Antibody mutants against a gamma-glutamylcyclotransferase family protein

The starting design is an antibody Fv that sits across helices and neighbouring loops of its target, a gamma-glutamylcyclotransferase family protein from the Terrabacteria group. All structures here are computer models, and the effects on binding are predicted from them rather than measured.

Target sequence: MERVFVYGTLKRGERNHALVAGRVQRVVPGYAEGFALYHLPAGGERPYAYPAMVRGEGRVYGEVLFLPGEALPLLDALEEEGEEYRRERILVHTEEGPMEAWAYLYLRDLGEALPLPKGVWPP

Starting design: VH: QVQLVQSGAEVKKPGASVKVSCKASGYISSRDYINWVRQAPGQGLEWMGDINFKYGVAQYDKKFQGRVTMTRDTSISTAYMELSRLRSDDTAVYYCARSVMKGKAFGGMDVWGQGTTVTVSS VL: DIQMTQSPSFLSASVGDRVTITCRASQGILSLLAWYQQKPEKAPKRLIYAASTLQSGVPSRFSGSGSGTEFTLTISSLQPEDFATYYCQQVYSLSYTFGQGTKLEIK

Structure prediction before any mutation:
């Protein structure tokens, strides 16, 4: 059983959640300290907007998805792991206490990205 | 340039299975998916499912779940589609086609195989 | 599943005509739509992706527009080689459904 902290299009109610919804066993809200959140607008190579999380000052809110390990390759493909995002273990604070979870940190130049100082996507 | 070459035509009886191969030439990345699309005589295109070539994770249209299996062998750059418990209405041309994920989305299928005719008759 | 409805199902036109084919999605799909051309006994060929981006090597007389639920494929000056069946496909969410097709015949 793997834990994945999602803060963007993979959250419940967001467009990409359907890719893993049938495999998700639990969802626990939480937040990560020591990260900054940005909004990447639609345009150019992006057909829709999605967020970028990077290490920095701040707090990012999201959800921990509990998934079987065979779901990780599906998420890695979606996130272009190793090119656009890097999957890393982070600490997530939840009502059930702190827990380690995988999260996808943005690797590319932020360029025209819009800061989200409240740590909540969508803005 | 990527090219997709499929195995030859098949004639099957109802209740049998068929396994169609799709060999890719050229570079295949973690962003490449092989889709399977069929077309019954005189009919439109029907998406059956896809597989991420590098990771081997497949997803199926629910119409075919339980009867279809999509696999790949990365050592010979080949994808496979197996359809079981064949019926006469499974008679169709079966295509493999590549789609590429970019910006967390697909643009459809930019490269197609030549098609494999499967005829199911008693 | 998202239903894709093309109109018209059949179209007859002359060389040089401007032709428009419409595709409607049963729910919003942003711009995540592709157009294909299929000639008899051949595999389909992608013409347009992301609703409006022309595939490299496709003649500039082909264009696409639309977003959300309404999309069009336009051929600005019909050529004899444009006789084919045209399909739209949504690539927004699984299953990636096709429209039923539009058969274009040249008068």
């Amino acid at each position: 059983m793997e834990r994945v902290f999602v803060y963007g299009t993979l959250k419940r109610g967001e467009r990409n959640h359907a890719l893993v919804a049938g495999r998700v066993q639990r969802v626990v809200p939480g937040y990560a300290e020591g990260f900054a959140l940005y909004h990447l607008p639609a345009g150019g190579e992006r057909p829709y907007a999605y967020p970028a999380m990077v290490r920095g000052e701040g707090r990012v809110y999201g959800e921990v998805l509990f998934l079987p390990g065979e779901a990780l390759p599906l998420l890695d493909a979606l996130e272009e792991e190793g090119e656009e995002y890097r999957r890393e273990r982070i600490l997530v604070h939840t009502e059930e206490g702190p827990m380690e979870a995988w999260a996808y940190l943005y690797l590319r130049d932020l360029g025209e990205a819009l800061p989200l100082p409240k740590g909540v996507w969508p803005p | 340039q990527v090219q997709l070459v499929q195995s030859g035509a098949e004639v099957k009886k109802p209740g049998a299975s068929v396994k169609v191969s799709c060999k890719a030439s050229g570079y295949i990345s973690s962003r490449d998916y092989i889709n399977w699309v069929r077309q019954a005589p005189g009919q439109g295109l029907e998406w059956m499912g896809d597989i991420n070539f590098k990771y081997g994770v497949a997803q199926y249209d629910k119409k075919f779940q339980g009867r279809v299996t999509m696999t790949r062998d990365t050592s010979i750059s080949t994808a496979y589609m197996e359809l079981s418990r064949l019926r006469s209405d499974d008679t169709a041309v079966y295509y493999c086609a590549r789609s590429v994920m970019k910006g967390k989305a697909f643009g459809g299928m930019d490269v197609w195989g030549q098609g494999t005719t499967v005829t199911v008759s008693s | 599943d998202i239903q894709m409805t093309q109109s018209p199902s059949f179209l007859s036109a002359s060389v040089g005509d401007r032709v428009t084919i419409t595709c409607r999605a049963s729910q919003g799909i942003l711009s995540l739509l592709a157009w294909y051309q299929q000639k008899p006994e051949k595999a389909p060929k992608r013409l347009i992706y992301a609703a409006s981006t022309l595939q490299s090597g496709v003649p500039s007389r082909f264009s696409g527009s639309g977003s959300g639920t309404e999309f069009t494929l336009t051929i600005s000056s019909l050529q004899p080689e444009d006789f084919a069946t045209y399909y739209c496909q949504q690539v927004y969410s699984l299953s990636y459904t096709f429209g039923q097709g539009t058969k274009l015949e040249i008068k």

Antibody residues carry H: for the heavy chain or L: for the light chain, and target residues have no prefix. Numbering is sequential along each chain.

CDR-H2 lies against the target's P73, L74, D76 and A77, with H:M101 of CDR-H3 nearby on L78. H:K104 reaches Y50, E79 and Y85, while the light chain rests on R15, P47 and Y48. Each mutant is built on and compared with the current lead, which at first is the starting design.

1. H:Y55M puts methionine in place of a CDR-H2 tyrosine that lies against D76 and A77. Does this mutant retain less predicted affinity than the current lead? Yes, far less. The model cannot place the mutant reliably, so its contacts are unknown. A flexible chain may be a poor substitute for the broad ring and its hydroxyl.

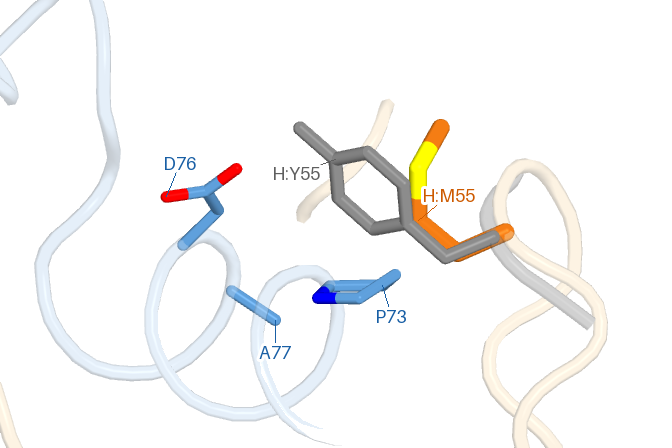
H:Y55M is overlaid on the earlier pose near P73, D76 and A77, with the old side chain gray, the new one orange and target residues blue. Here and below, any dashes link polar atoms that lie close in one sampled model; some don't hold up in repeat predictions, and the text doesn't count them.

2. H:Q59Y replaces a CDR-H2 glutamine that grazes L19 and L74. Could you say whether this is a favourable change for binding? No, it is predicted to be very unfavourable. No dependable pose emerges to explain why, though the rigid ring might not fit where glutamine does.

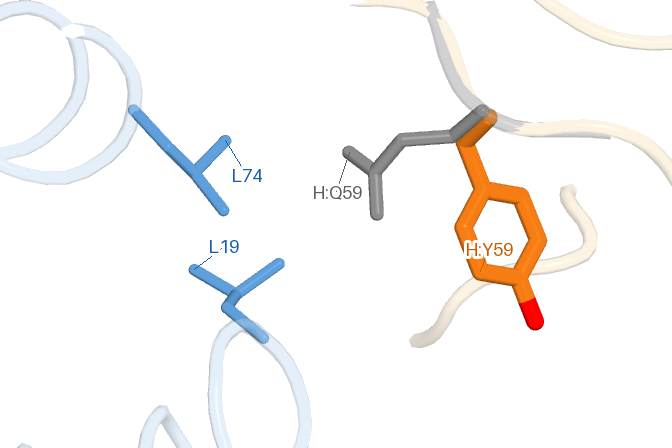
H:Q59Y is overlaid on the earlier pose beside L19 and L74.

3. H:Y33F removes the hydroxyl from a CDR-H1 tyrosine in light contact with A77. Is it true that this would impair recognition? True, predicted recognition is severely impaired. The mutant's placement is uncertain. Since only the hydroxyl differs, that group probably matters, but the contacts do not reveal its role.

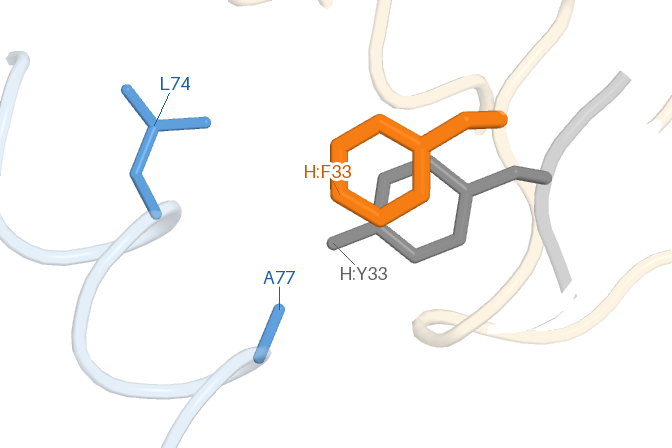
H:Y33F is shown with L74 and A77.

4. H:N52L changes a CDR-H2 asparagine that only brushes A77. Is this mutant a stronger binder? Yes, it is predicted to be far stronger, and it becomes the current lead. Leucine settles against P73, L74 and A77, a nonpolar helical patch that likely suits hydrocarbon better than an amide. Elsewhere, H:R31 takes over contact with A77 from H:Y55, H:G103 gains a backbone hydrogen bond to E80, and H:K104 packs against Y48.

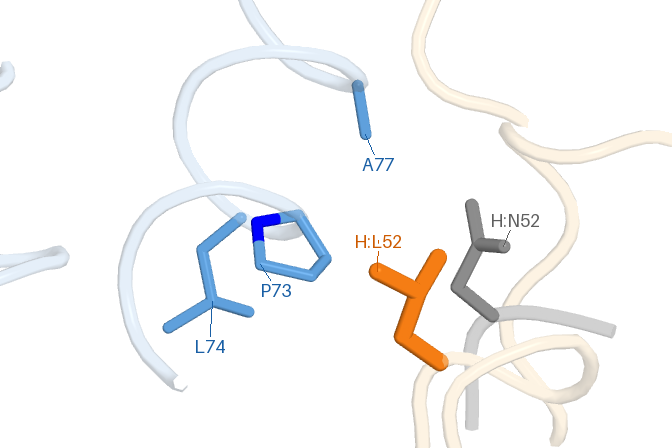
H:N52L is shown with P73, L74 and A77.

5. H:G103R adds a long, positive side chain to the CDR-H3 glycine whose backbone bonds to E80. Is binding better afterwards, or not? Better, by prediction, and the mutation is carried forward. Arginine lies along E45 and forms salt bridges with E45 and E84. These attractions appear to outweigh any repulsion from the nearby R46 and R108.

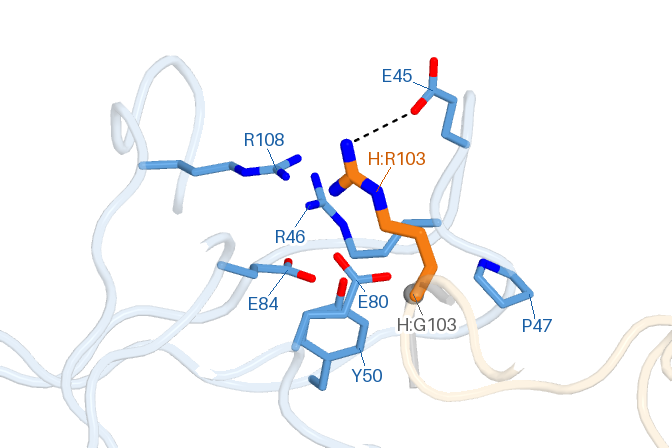
H:G103R is shown among E45, R46, E80, E84 and R108.

6. L:L94F enlarges a CDR-L3 leucine that skims A18 and L19. Does it help, hurt or make no difference? It is neutral for predicted binding, so the current lead stays. Phenylalanine finds no consistent contact here, and leucine probably had little to lose.

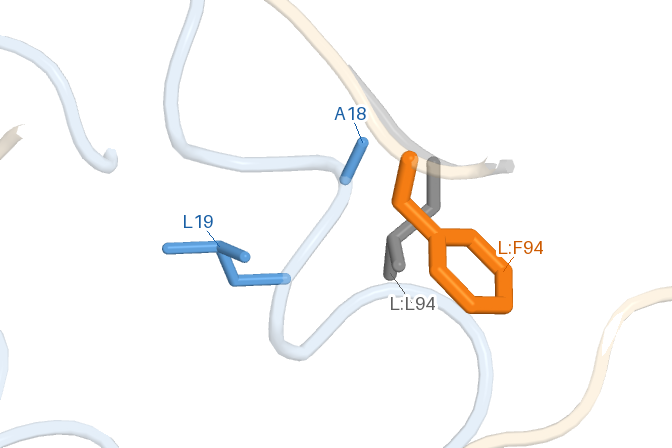
L:L94F is shown with A18 and L19.

7. H:L52K+L:Y92D puts charges at two sites: the leucine on P73, L74 and A77, and a CDR-L3 tyrosine that leans on R15 and makes a backbone hydrogen bond to it. Does the mutant retain less affinity? Yes, the computed affinity is far lower. Lysine keeps P73 and A77 but loses L74, aspartate trades the tyrosine's contacts for a salt bridge with R15, and H:R31 leaves A77. Charge on the nonpolar patch is a plausible cost, but either mutation could be responsible.

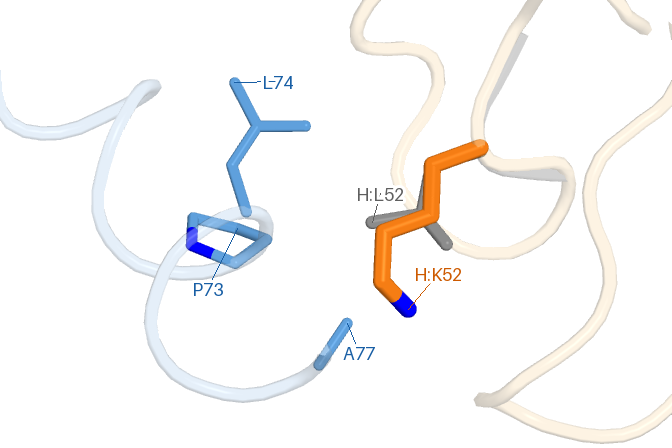
H:L52K is shown with P73, L74 and A77.

8. H:L52D puts aspartate in place of that same leucine on P73, L74 and A77. Would you call this favourable for binding? No, the prediction is strongly unfavourable. Aspartate just reaches P73, and although H:V57 gains contact there, H:R31 again loses A77. With asparagine also inferior to leucine, this patch seems to reward a nonpolar partner, perhaps because it offers little to replace the water a polar group sheds.

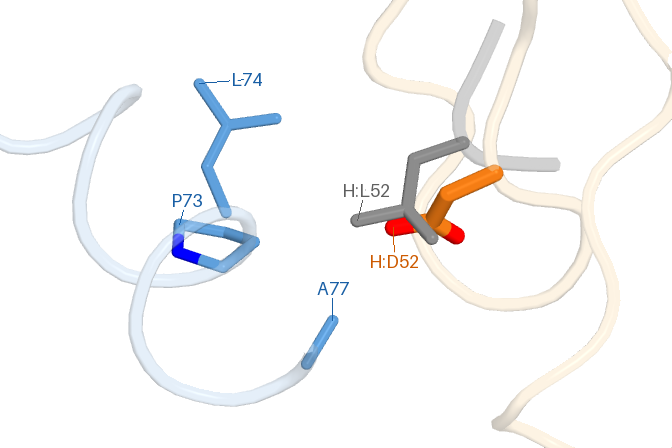
H:L52D is shown with P73, L74 and A77.

9. H:K104G removes the side chain of a CDR-H3 lysine that nestles among Y48, Y50, L78 and Y85 and forms a salt bridge with E79. Is it true that recognition would suffer? True, modelled recognition suffers greatly. Only the existing backbone hydrogen bond to Y48 survives. Lysine likely does two jobs, laying its hydrocarbon stem against the tyrosines and leucine while its charged tip pairs with the glutamate.

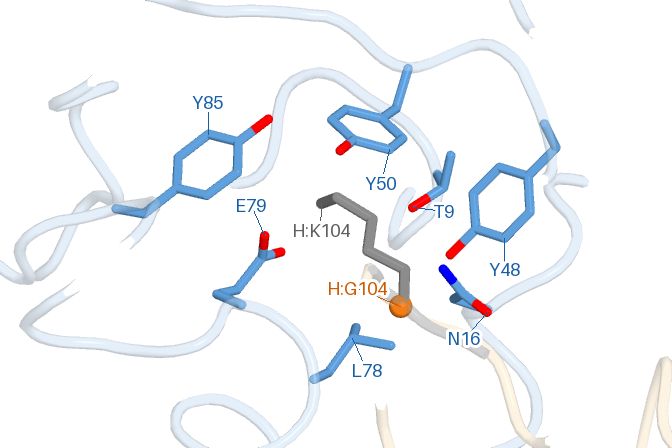
H:K104G is shown among Y48, Y50, L78, E79 and Y85.

10. L:L30T swaps a CDR-L1 leucine resting on Y48 for threonine. Is this a stronger binder? No, it is predicted to be weaker. Threonine makes only glancing contact with P47 and Y48. Its hydroxyl may be poorly suited to the largely nonpolar rings of this loop.

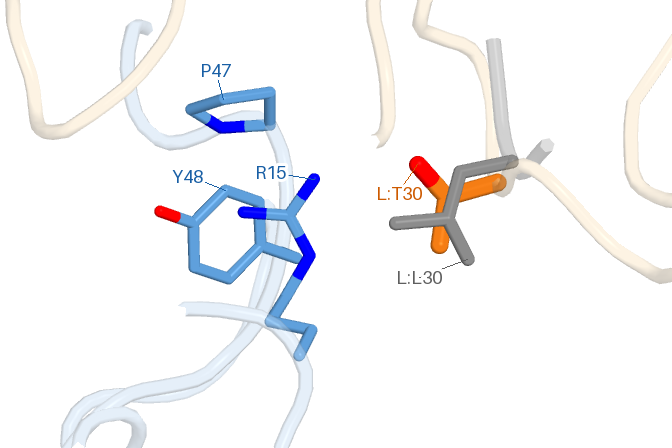
L:L30T is shown with R15, P47 and Y48.

11. H:G107Y puts tyrosine at a CDR-H3 glycine that has no regular contact with the target. Is binding better, or not? Yes, predicted binding is better, and this mutant becomes the current lead. Tyrosine merely brushes E45 and P47, and H:R103 loses its packing against E45, so the contacts do not readily explain the gain. Replacing a flexible glycine may steady the loop.

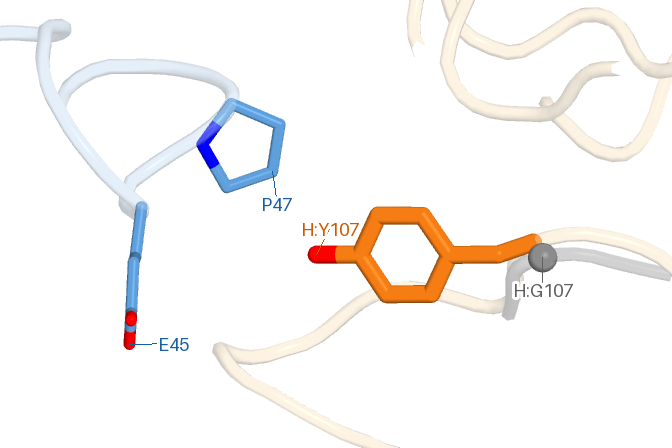
H:G107Y is shown with E45 and P47.

12. L:L30W+L:L94F makes two leucines aromatic. In the current lead, L:L30 rests on Y48 and L:L94 has no lasting contact. Does the pair help, hurt or do neither? It helps predicted binding, and both mutations are kept. Tryptophan covers R15 and Y48, phenylalanine meets R15, N16, A18 and L19, and H:K104 and L:V91 gain backbone hydrogen bonds to R15. Fuller packing around this helix may explain the gain. L:L94F alone was neutral on an earlier lead but sits differently here, so neither mutation can take sole credit.

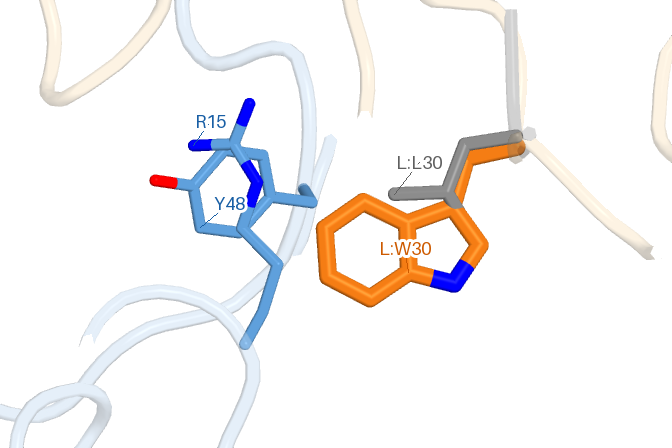
L:L30W is shown with R15 and Y48.

13. H:M101I+L:W30D changes the methionine on A77 and L78 together with the tryptophan on R15 and Y48. Does the mutant retain less affinity than the current lead? Yes, it is expected to retain less. Isoleucine keeps methionine's partners, while aspartate exchanges packing for a salt bridge with R15. H:K104, L:V91 and L:Y92 all lose their backbone hydrogen bonds to R15. A polar residue at L:30 may again be the trouble, though isoleucine could contribute.

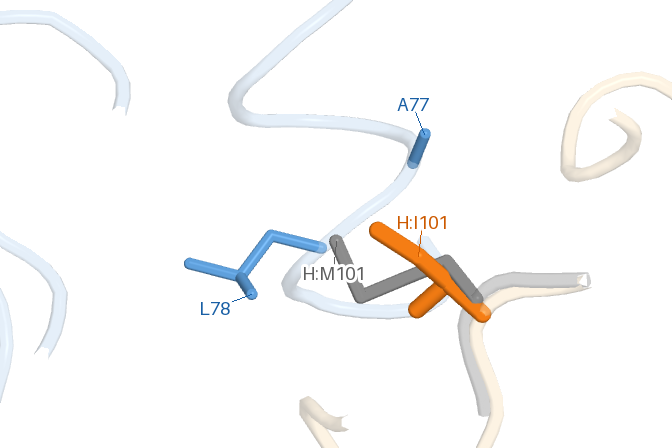
H:M101I is shown with A77 and L78.

14. H:A105G takes the methyl group from a CDR-H3 alanine that lightly touches R15, P47 and Y48. Could you say whether this favours binding? No, it is computed to be very unfavourable. Glycine grazes Y48 and L78, and L:F94 loses contact with N16. These shifts seem too small to explain so large a drop, and alanine may instead be helping the loop hold its shape.

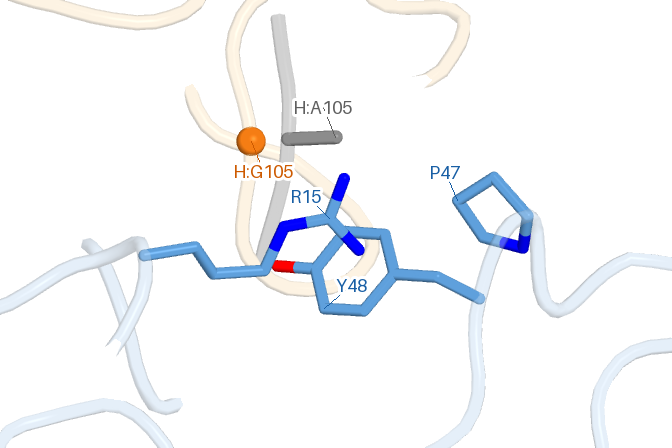
H:A105G is shown with R15, P47 and Y48.

15. H:M101I+H:A105V puts branched side chains at the methionine on A77 and L78 and the alanine near R15, P47 and Y48. Is it true that this would impair recognition? True, and the predicted loss is large. Isoleucine keeps the same partners and valine presses against P47 and Y48, but H:K104 and L:V91 lose their backbone bonds to R15, and L:F94 leaves N16. Branching close to the backbone may distort CDR-H3, although neither mutation is tested alone.

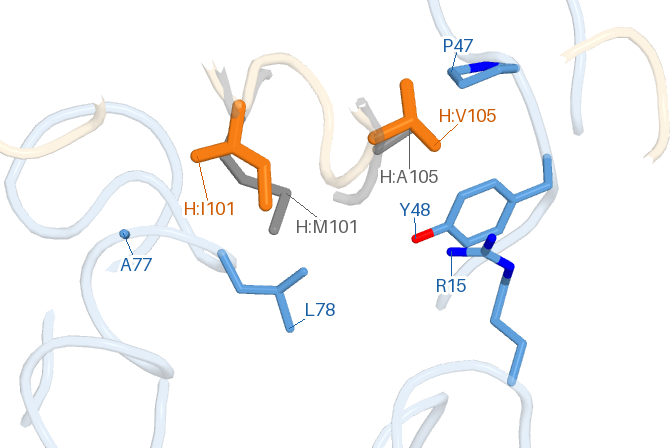
H:M101I+H:A105V is shown with R15, P47, Y48, A77 and L78.

16. L:W30V shrinks the tryptophan on R15 and Y48 to valine. Is this mutant a stronger binder? No, it is predicted to bind about as well, and the current lead stays. Valine only skims P47, H:K104 and L:V91 lose their backbone bonds to R15, and H:R31 gains a salt bridge with E80 that may compensate. Neither the large ring nor those bonds appear essential. Since the similarly sized threonine fared poorly on an earlier lead, nonpolar character may matter more here than bulk.

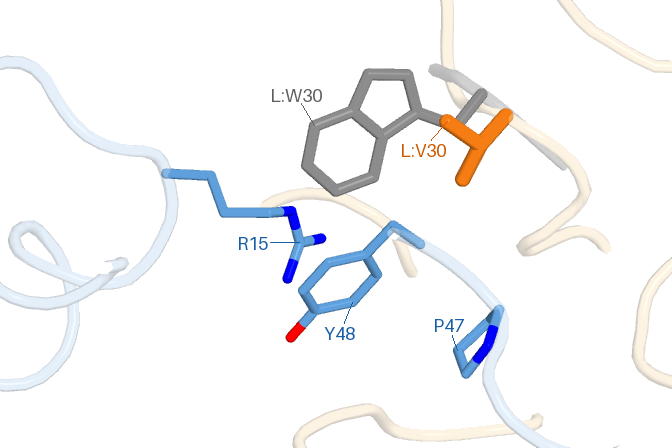
L:W30V is shown with R15, P47 and Y48.

The best design overall is mutant 12, which carries H:N52L+H:G103R+H:G107Y+L:L30W+L:L94F. It is predicted to bind far better than the starting design, and its interface is modelled with confidence.

Final design: VH: QVQLVQSGAEVKKPGASVKVSCKASGYISSRDYINWVRQAPGQGLEWMGDILFKYGVAQYDKKFQGRVTMTRDTSISTAYMELSRLRSDDTAVYYCARSVMKRKAFYGMDVWGQGTTVTVSS VL: DIQMTQSPSFLSASVGDRVTITCRASQGIWSLLAWYQQKPEKAPKRLIYAASTLQSGVPSRFSGSGSGTEFTLTISSLQPEDFATYYCQQVYSFSYTFGQGTKLEIK

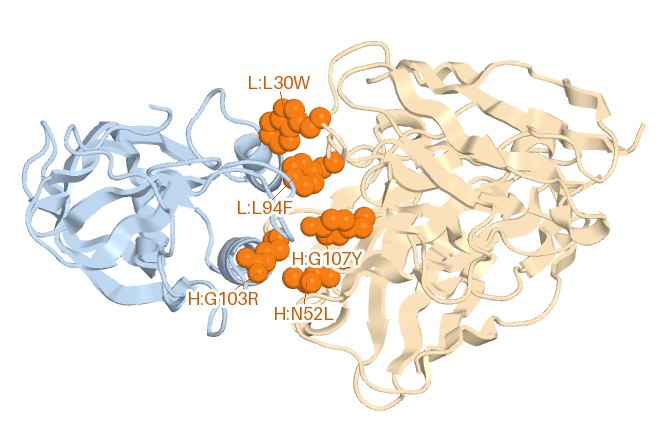
The whole final complex is shown with the target pale blue, the antibody pale orange and the side chains that differ from the start as orange spheres.

Against this target, the predictions favour a heavy chain that combines nonpolar packing with well-placed positive charge. That means leucine at H:52 on P73, L74 and A77, arginine at H:103 by E45 and E84, and lysine at H:104 among the tyrosines near E79. They also favour alanine at H:105 and tyrosine at H:107, possibly for loop shape, and keeping H:Y33, H:Y55 and H:Q59, each of which resists the one substitution tried.

On the light chain, the predictions favour packing around R15 and Y48, with a nonpolar residue at L:30, tyrosine at L:92 and, in the final setting, phenylalanine at L:94. They argue against polar or charged residues at H:52 and L:30, and against glycine at H:104 or H:105. Trading aromatic packing for a salt bridge to R15 also looks unpromising, although that evidence comes only from double mutants.